Mutating a nanobody against a cupin protein from Inhella

The starting design is a nanobody that lays its CDR3 loop across the strands of its target, a quercetin dioxygenase-like cupin family protein from Inhella, while its framework cradles the end of the target chain. All the structures and binding effects described here are computed, and none has been measured.

Target sequence: MITNANQSSWALQTRQVVNHRVHQAQTLAVQSGRLWLTGAGRLDAPAQDFVLERGQTLRLEPGQSVLIEALQPSDFLLAESL

Starting nanobody: QVQLQESGGGLVQAGGSLRLSCAASGHISSIIEMGWFRQAPGKEREFVGAISWSGGSTSYADSVKDRFTISRDNAKNTVYLEMNNLKPEDTAVYYCAAVSLELTPSGRLKFSIYWGQGTQVTVSS

The two are predicted to dock like this:
């Protein structure tokens, strides 16, 4: 049996930044463009940034605030993770 | 399309252990996450636990996190649920689920969820 995941589409212009608060585990997938992602509070620990392009995914954990920056015009999907 | 085949359910005494398996076949390269849900009679289906395909991180429902373990065998495209110290309240049909990121005919990506048929676990007191 197959069902569609609950998912939303987002669009950002170049240099646009969004602060996304994660309430439930989510997976981000890049539809087009290029995104730079950083997590909240990384000054207290070694920083880990992610640069994602089409087809790449990143799991987002509840309680995080994630900065999502478009390095070029970008579309991405967010869906609840299992 | 992804097909999921669960196995390993059965009857077990309280305090016992059981290992469920979920083998994935078909377009498995699109899978990004697999996990387990359960549904007891008269209750809503509830999350049990999941494992991310990249990185292998796991998450669990609070009610099971000290007793259940999810692992995977990449060579067999199989995810396991090892259940220890089972309690009568763990009695349920256990369902495997897989999340895939798929390319549609229009060239856009979308997430899809595939479900297995379920396997019965019964814990006697």
């Amino acid at each position: 049996m197959i069902t569609n995941a609950n998912q939303s589409s987002w669009a950002l212009q170049t240099r646009q930044v969004v602060n996304h608060r994660v309430h439930q585990a989510q997976t981000l997938a890049v539809q087009s463009g290029r995104l730079w992602l950083t997590g909240a509070g990384r000054l207290d620990a070694p920083a880990q940034d992610f640069v994602l392009e089409r087809g790449q995914t990143l799991r987002l954990e509840p309680g995080q605030s994630v900065l999502i920056e478009a390095l070029q015009p970008s579309d991405f999907l967010l869906a609840e993770s299992l | 399309q992804v097909q999921l085949q669960e196995s390993g359910g059965g009857l077990v005494q309280a305090g016992g252990s059981l290992r469920l398996s979920c083998a994935a076949s078909g377009h498995i390269s699109s899978i990004i996450e697999m996990g387990w849900f359960r549904q007891a009679p008269g209750k809503e289906r509830e999350f049990v636990g999941a494992i991310s395909w990249s990185g292998g991180s796991t998450s669990y429902a609070d009610s099971v996190k000290d007793r259940f373990t999810i692992s995977r065998d990449n060579a067999k495209n199989t995810v396991y649920l090892e259940m220890n110290n089972l309690k009568p309240e763990d009695t349920a049909v256990y369902y495997c689920a897989a999340v895939s990121l798929e390319l549609t005919p229009s060239g856009r990506l979308k997430f899809s969820i595939y479900w297995g048929q379920g396997t019965q676990v019964t814990v006697s007191s």

Residues are numbered sequentially along each chain, not by an antibody scheme. In the model, the nanobody's Ile113 and Trp115 pair backbone to backbone with the target's Thr3 and Met1, with Tyr114 resting on target Ile2. Earlier in CDR3, Phe111 covers target Thr27, Ala29, Leu77 and Ala79, and the backbones of Gly107, Leu109 and Phe111 hydrogen-bond to target Arg54, Gln31 and Gln7, respectively. The target's terminal Leu82 sits among the nanobody's Glu33, Phe37, Phe47, Ala97 and Val99, and Glu33 also forms a salt bridge with target Arg59. All mutations are in the nanobody, and each mutant is compared with its parent, the best design up to that point.

Glu33Tyr + Lys110Asn + Phe111Val is predicted to bind worse than the starting design. Tyr33 reaches the backbone of target Arg59 but gives up the salt bridge and the hold on Leu82. Val111 keeps only Ala79 from the hydrophobic patch that the ring covered, and Trp115 loses its hydrogen bond to target Thr3. New contacts from Asn110 to target Gln7 and from Ile32 to target Thr57 apparently fall short of compensating.

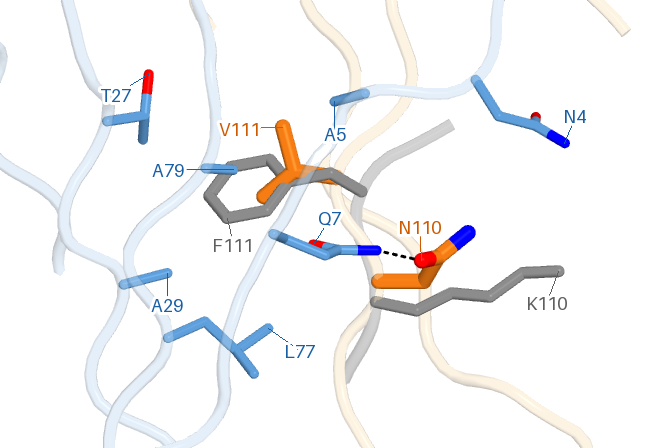
Phe111Val and Lys110Asn near target Gln7, Thr27, Ala29, Leu77 and Ala79, with old side chains in gray, new ones in orange and target residues in blue. In every panel, a dashed line is a polar contact in that particular model; the description keeps to bonds found in a majority of the models.

Ile28Thr + Ile32Val + Val99Phe is expected to enhance affinity, and becomes the parent. Where Val99 touched only target Leu82, the phenylalanine also spans Thr27, Ala79 and Ser81, extending the nonpolar cover beside Phe111. That is the likeliest source of the gain, since in CDR1 position 28 stays clear of the target and position 32 only grazes Thr27, before and after.

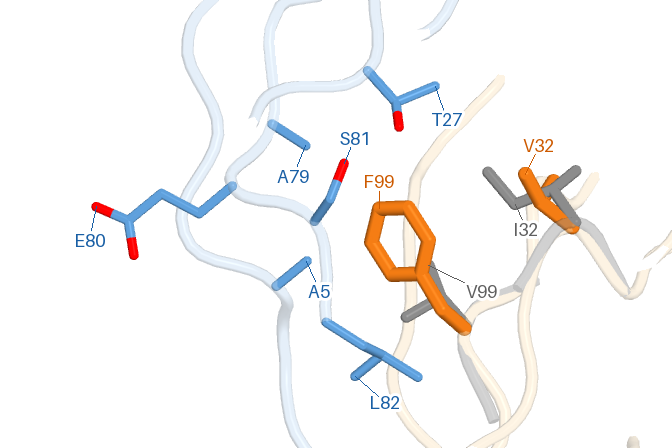
Val99Phe and Ile32Val with target Thr27, Ala79, Ser81 and Leu82.

Leu101Val + Gly107Leu + Leu109Pro is predicted to impair binding severely. The mutant has no reliable placement, so we can reason only from the parent, where Leu101 rests on target Ala29 and the backbones of Gly107 and Leu109 bond to Arg54 and Gln31. Proline lacks an amide hydrogen and restricts the backbone, and replacing glycine restricts it further, so the loop may no longer fit here.

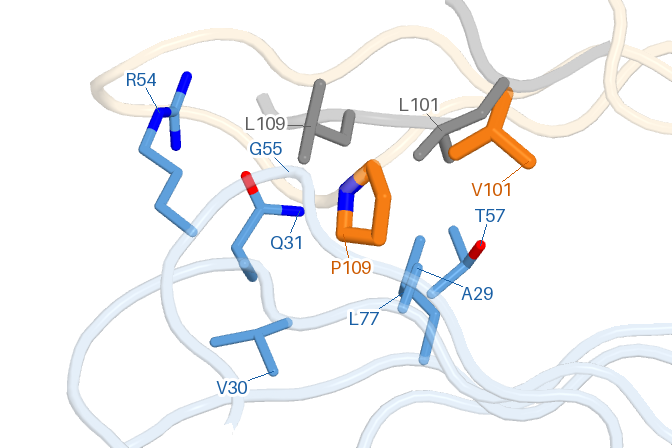
Leu109Pro and Leu101Val, superposed on the parent's pose, near target Ala29, Gln31, Arg54 and Gly55.

With Gly55Ser + Pro105Ala + Leu109Phe, the nanobody is predicted to bind better, and this mutant takes over as parent. Phe109 retains the backbone hydrogen bond and packing with target Gln31 and also lies against target Arg54 and Gly55. A flat ring suits the exposed backbone at a glycine and the long side chains around it. The nanobody's positions 55 and 105 make no lasting contact in either form, though an indirect contribution is possible.

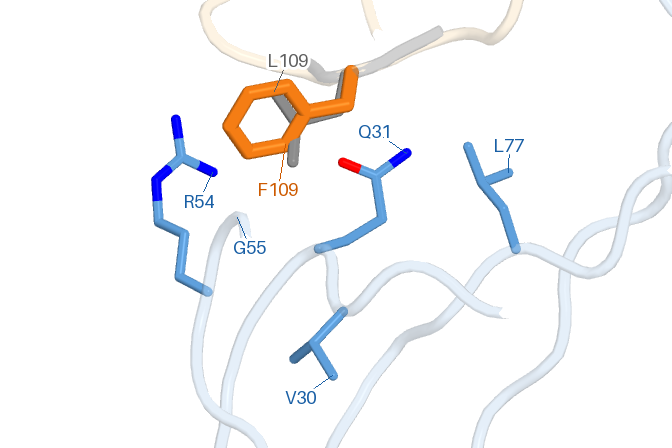
Leu109Phe with target Gln31, Arg54 and Gly55.

A large drop in affinity is expected for Leu101Phe + Gly107Asn + Arg108Ile. Locally it looks attractive: Phe101 spreads from target Ala29 onto Val30, Gly55, Thr57 and Leu77, and Asn107 adds a side-chain hydrogen bond to Arg54. But Ile108 loses the parent's salt bridge to target Asp75 and most of its contact with Gln31, while Phe99 comes away from target Thr27, Ala79 and Glu80. The new ring may be displacing a more useful one.

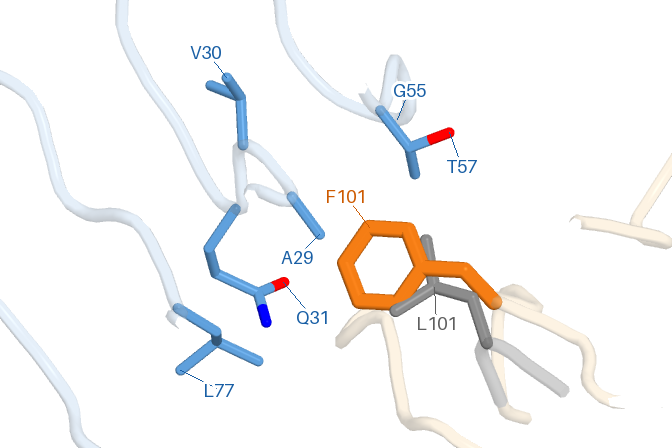
Leu101Phe with target Ala29, Val30, Gly55, Thr57 and Leu77.

Phe99Lys + Phe109Ile + Ile113Thr is predicted to bind far worse, and no convincing complex emerges. Judging from the parent, lysine would put a charge into the largely nonpolar site by target Ala79 and Leu82. Isoleucine removes the ring over Arg54 and Gly55, and threonine offers less hydrophobic surface to Ala5 and Leu82.

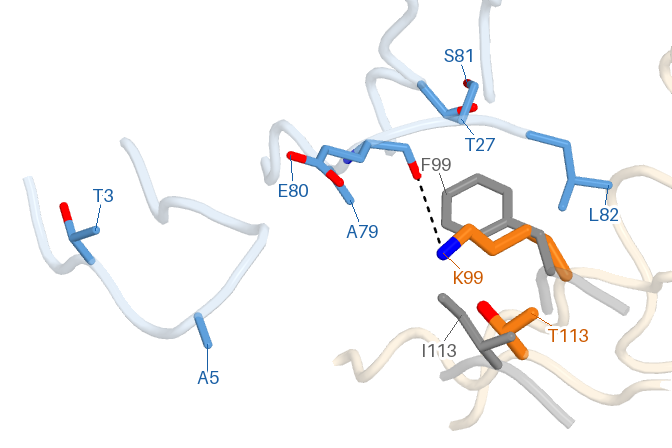
Phe99Lys and Ile113Thr with target Thr3, Ala5, Thr27, Ala79 and Leu82.

Leu101Met + Arg108Ala + Lys110Asp is expected to reduce affinity. Met101 trades target Ala29 for Gly55 and Thr57, and Asp110 hydrogen-bonds to Gln7, which the lysine only brushed. Ala108, however, cannot pair with target Asp75 and scarcely reaches Gln31, which plausibly costs more than is gained. Glu33 also stops packing against target Leu82, and Ile113 against Ala5.

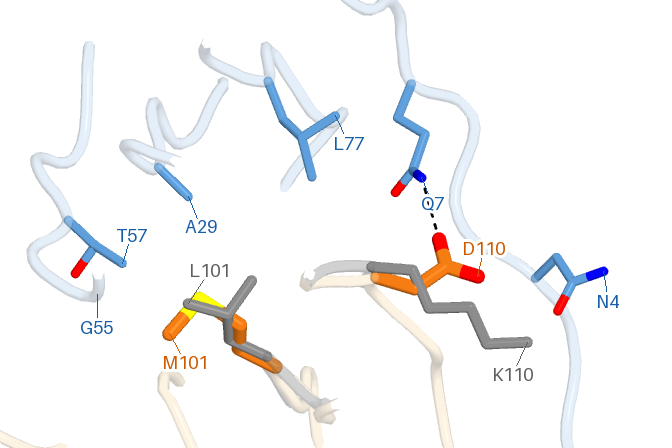
Leu101Met and Lys110Asp with target Gln7, Ala29, Gly55 and Thr57.

For Phe99Tyr + Phe109Glu + Ser112Ala, binding is predicted to be greatly impaired. Without a trustworthy pose, the cause is conjecture. Glutamate might seem a partner for target Arg54, but it sacrifices the ring's broad packing. Tyr99 would need room and a partner for its hydroxyl, and Ala112 trims a residue that touches target Ile2.

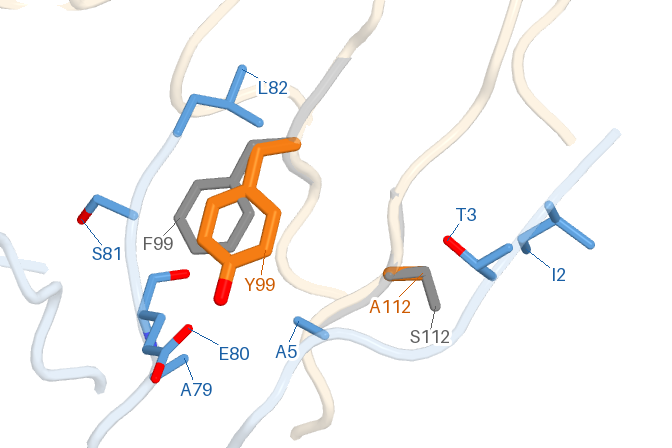
Phe99Tyr and Ser112Ala, overlaid on the parent's pose, near target Ile2, Ala79, Ser81 and Leu82.

Phe99Tyr + Phe111Leu + Ile113Tyr is also predicted to bind much worse, and its position on the target is uncertain. The substitutions look mild, but all fall on residues that pack closely in the parent. Leu111 would cover less of the target's Thr27 and Ala79 surface, while the tyrosines could crowd the space around Leu82.

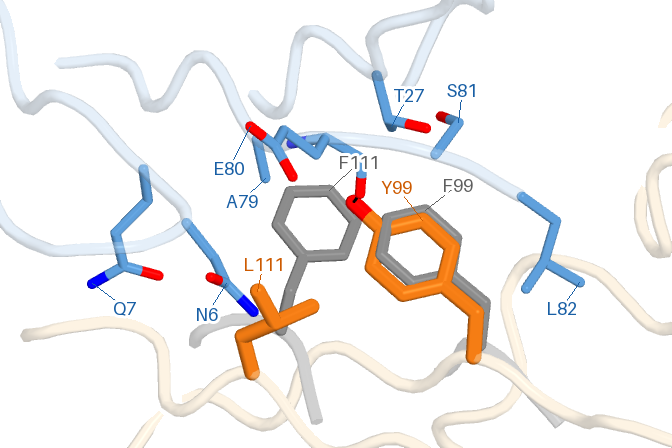
Phe99Tyr and Phe111Leu with target Gln7, Thr27, Ala79 and Leu82.

Ser100Val + Leu103Ile + Phe109Ile is expected to reduce affinity sharply. Ile109 preserves the backbone bond to target Gln31 but packs toward Leu77, leaving Arg54 and Gly55, and Leu101 slips off target Ala29. Position 100 makes no stable contact either way, and position 103 loses only a glancing one with Arg54. The missing ring is the obvious suspect, although these β-branched side chains could also reshape the loop.

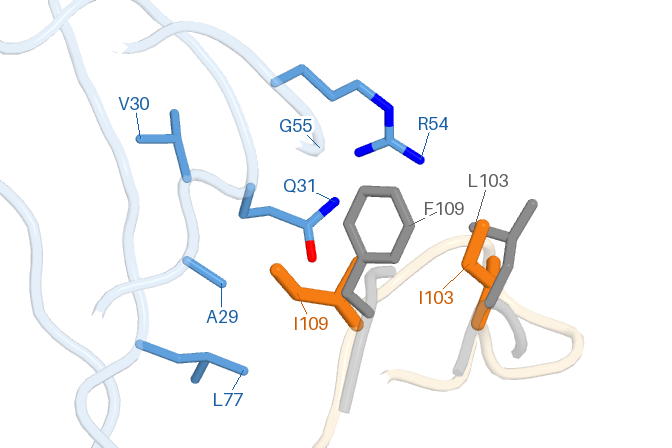
Phe109Ile and Leu103Ile with target Gln31, Arg54, Gly55 and Leu77.

Ser59Phe + Gly107Ser + Tyr114Phe is predicted to leave binding about the same, so the parent stays. Ser107 maintains the backbone bond to target Arg54, and Phe114 lies on Ile2 as the tyrosine did, suggesting that the hydroxyl is dispensable. In CDR2, the nanobody's Phe59 gains packing against the target's Arg59 and Glu61, with no evident net benefit.

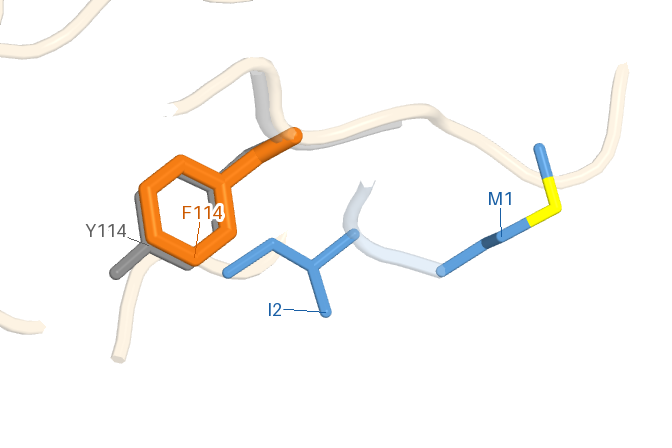
Tyr114Phe beside target Met1 and Ile2.

Glu33Leu + Ser59Thr + Phe109Leu is predicted to impair binding greatly. The modelled nanobody moves to a different site, with Leu33 on target Val17 and Trp36, Thr59 against target Val17, Val18 and Asn19, and Leu109 out of contact. Leu109 was compatible with the original pose in the starting design, so losing Glu33's bonds to target Arg59 and Leu82 may contribute. Tyr33 did not cause such a move, but it could still hydrogen-bond there, which leucine's side chain cannot.

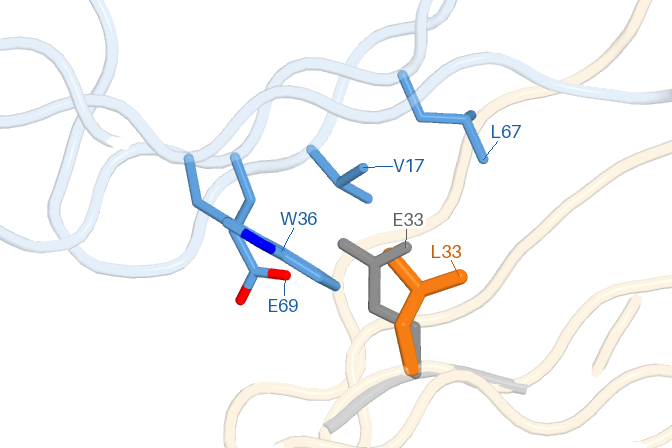
Glu33Leu near target Val17 and Trp36, with the parent superposed on the mutant's pose.

Lower affinity is expected from Phe99Met + Arg108Ser + Ser112Trp. Met99 touches only target Leu82, much as valine did, and Ser108 gives up the Asp75 salt bridge and most of the Gln31 contact. Trp112 reaches target Asn4 as well as Ile2, and Phe111 picks up packing on Gln7, but these additions seem to be worth less than the losses.

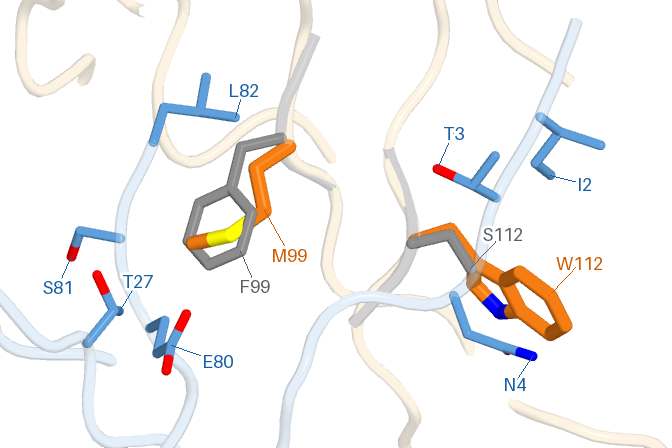
Phe99Met and Ser112Trp with target Ile2, Asn4, Thr27 and Leu82.

Ala50Val + Ala97Gly + Phe111Arg is predicted to bind far worse. Arg111 abandons the hydrophobic patch and the backbone bond to target Gln7, turning to Asn6 and the backbone of Glu80. Phe99 loses target Ala79 and Glu80, and Leu101 loses Ala29, as though Phe111 had been supporting its neighbours. Position 97 remains marginal. Val50 gains packing on target Arg59 and Leu82, and Ser59, Phe109 and Trp115 add contacts too, without rescuing the prediction.

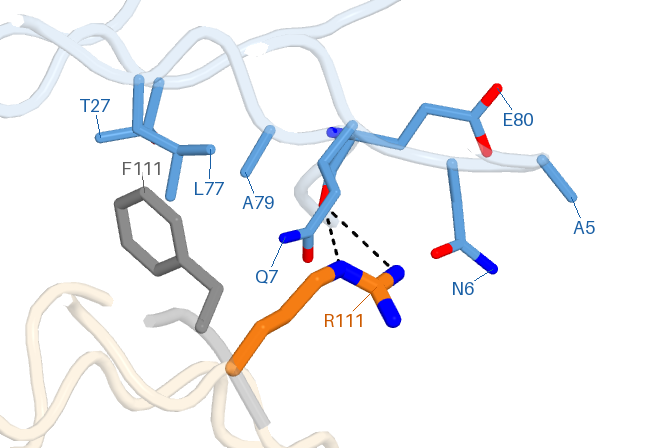
Phe111Arg with target Asn6, Gln7, Thr27, Leu77, Ala79 and Glu80.

Phe99Leu + Phe111His + Ile113Lys is expected to reduce affinity drastically, and the model cannot settle on a binding mode. From the parent's geometry, Leu99 would cover less surface, His111 would bring polar atoms onto target Ala29 and Ala79, and Lys113 would place a charge beside Ala5 and Leu82.

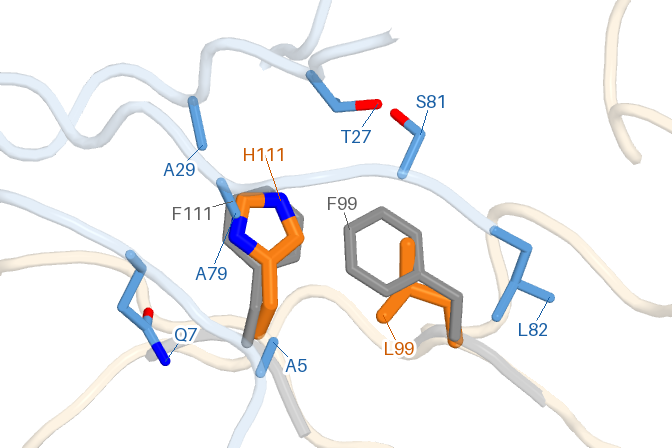
Phe111His and Phe99Leu, placed on the parent's pose, near target Thr27, Ala29, Ala79 and Leu82.

Much poorer binding is predicted for Phe99Gln + Phe109Leu + Ile113Thr. Gln99 still touches target Leu82 and hydrogen-bonds to Thr27 and the Glu80 backbone, but loses the ring's wider packing. Leu109 comes off target Gly55, which Leu101 now touches, and Thr113 keeps its backbone pairing with Thr3 while losing Ala5 and Leu82. The polar bonds, which must compete with water, appear a poor exchange for buried nonpolar surface.

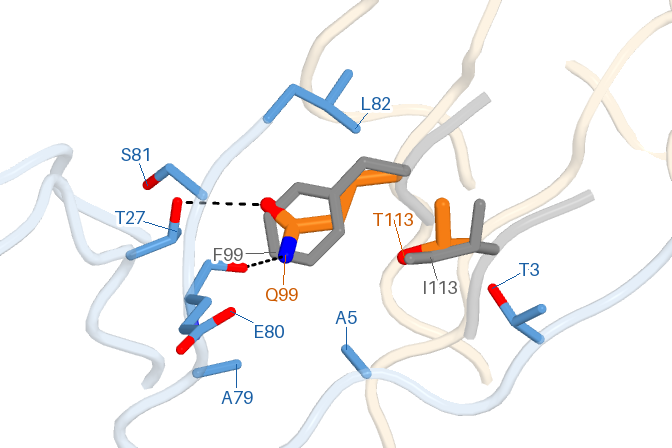
Phe99Gln and Ile113Thr with target Thr3, Ala5, Thr27, Glu80 and Leu82.

The best design overall therefore carries Ile28Thr + Ile32Val + Gly55Ser + Val99Phe + Pro105Ala + Leu109Phe. It is predicted to bind far better than the starting nanobody, with a confidently modelled interface.

Final nanobody: QVQLQESGGGLVQAGGSLRLSCAASGHTSSIVEMGWFRQAPGKEREFVGAISWSSGSTSYADSVKDRFTISRDNAKNTVYLEMNNLKPEDTAVYYCAAFSLELTASGRFKFSIYWGQGTQVTVSS

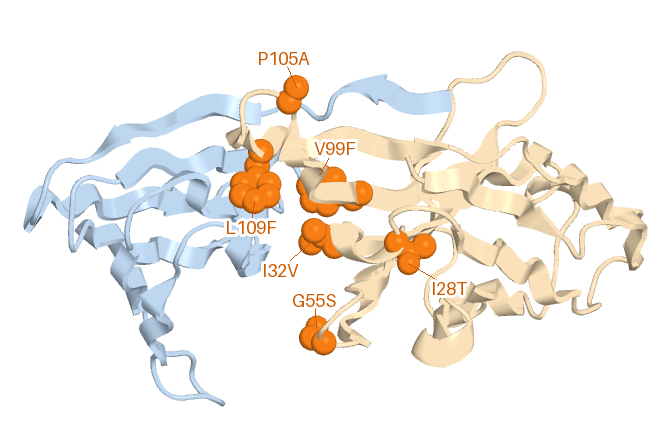
The whole final complex, with the target in pale blue, the nanobody in pale orange and the side chains that differ from the start as orange spheres.

Because the mutations came in groups, the role of any single one is an inference, but the predictions consistently favor a CDR3 with three phenylalanines. Phe99 covers target Thr27 and the stretch from Ala79 to Leu82, Phe111 covers Thr27, Ala29, Leu77 and Ala79, and Phe109 lies over Gln31, Arg54 and Gly55. Around them, the predictions favor Glu33 opposite target Arg59, Arg108 opposite Asp75, a leucine at 101, and hydrophobic residues at 37, 47 and 113 around target Leu82. The backbone bonds to target Met1, Thr3, Gln7, Gln31 and Arg54 are best preserved, while serine at 107 and phenylalanine at 114 appear tolerated. The changes to avoid are smaller, polar or charged replacements for the three rings, proline at 109, removal of either salt bridge, and extra contacts at the edges that come at the expense of the central packing.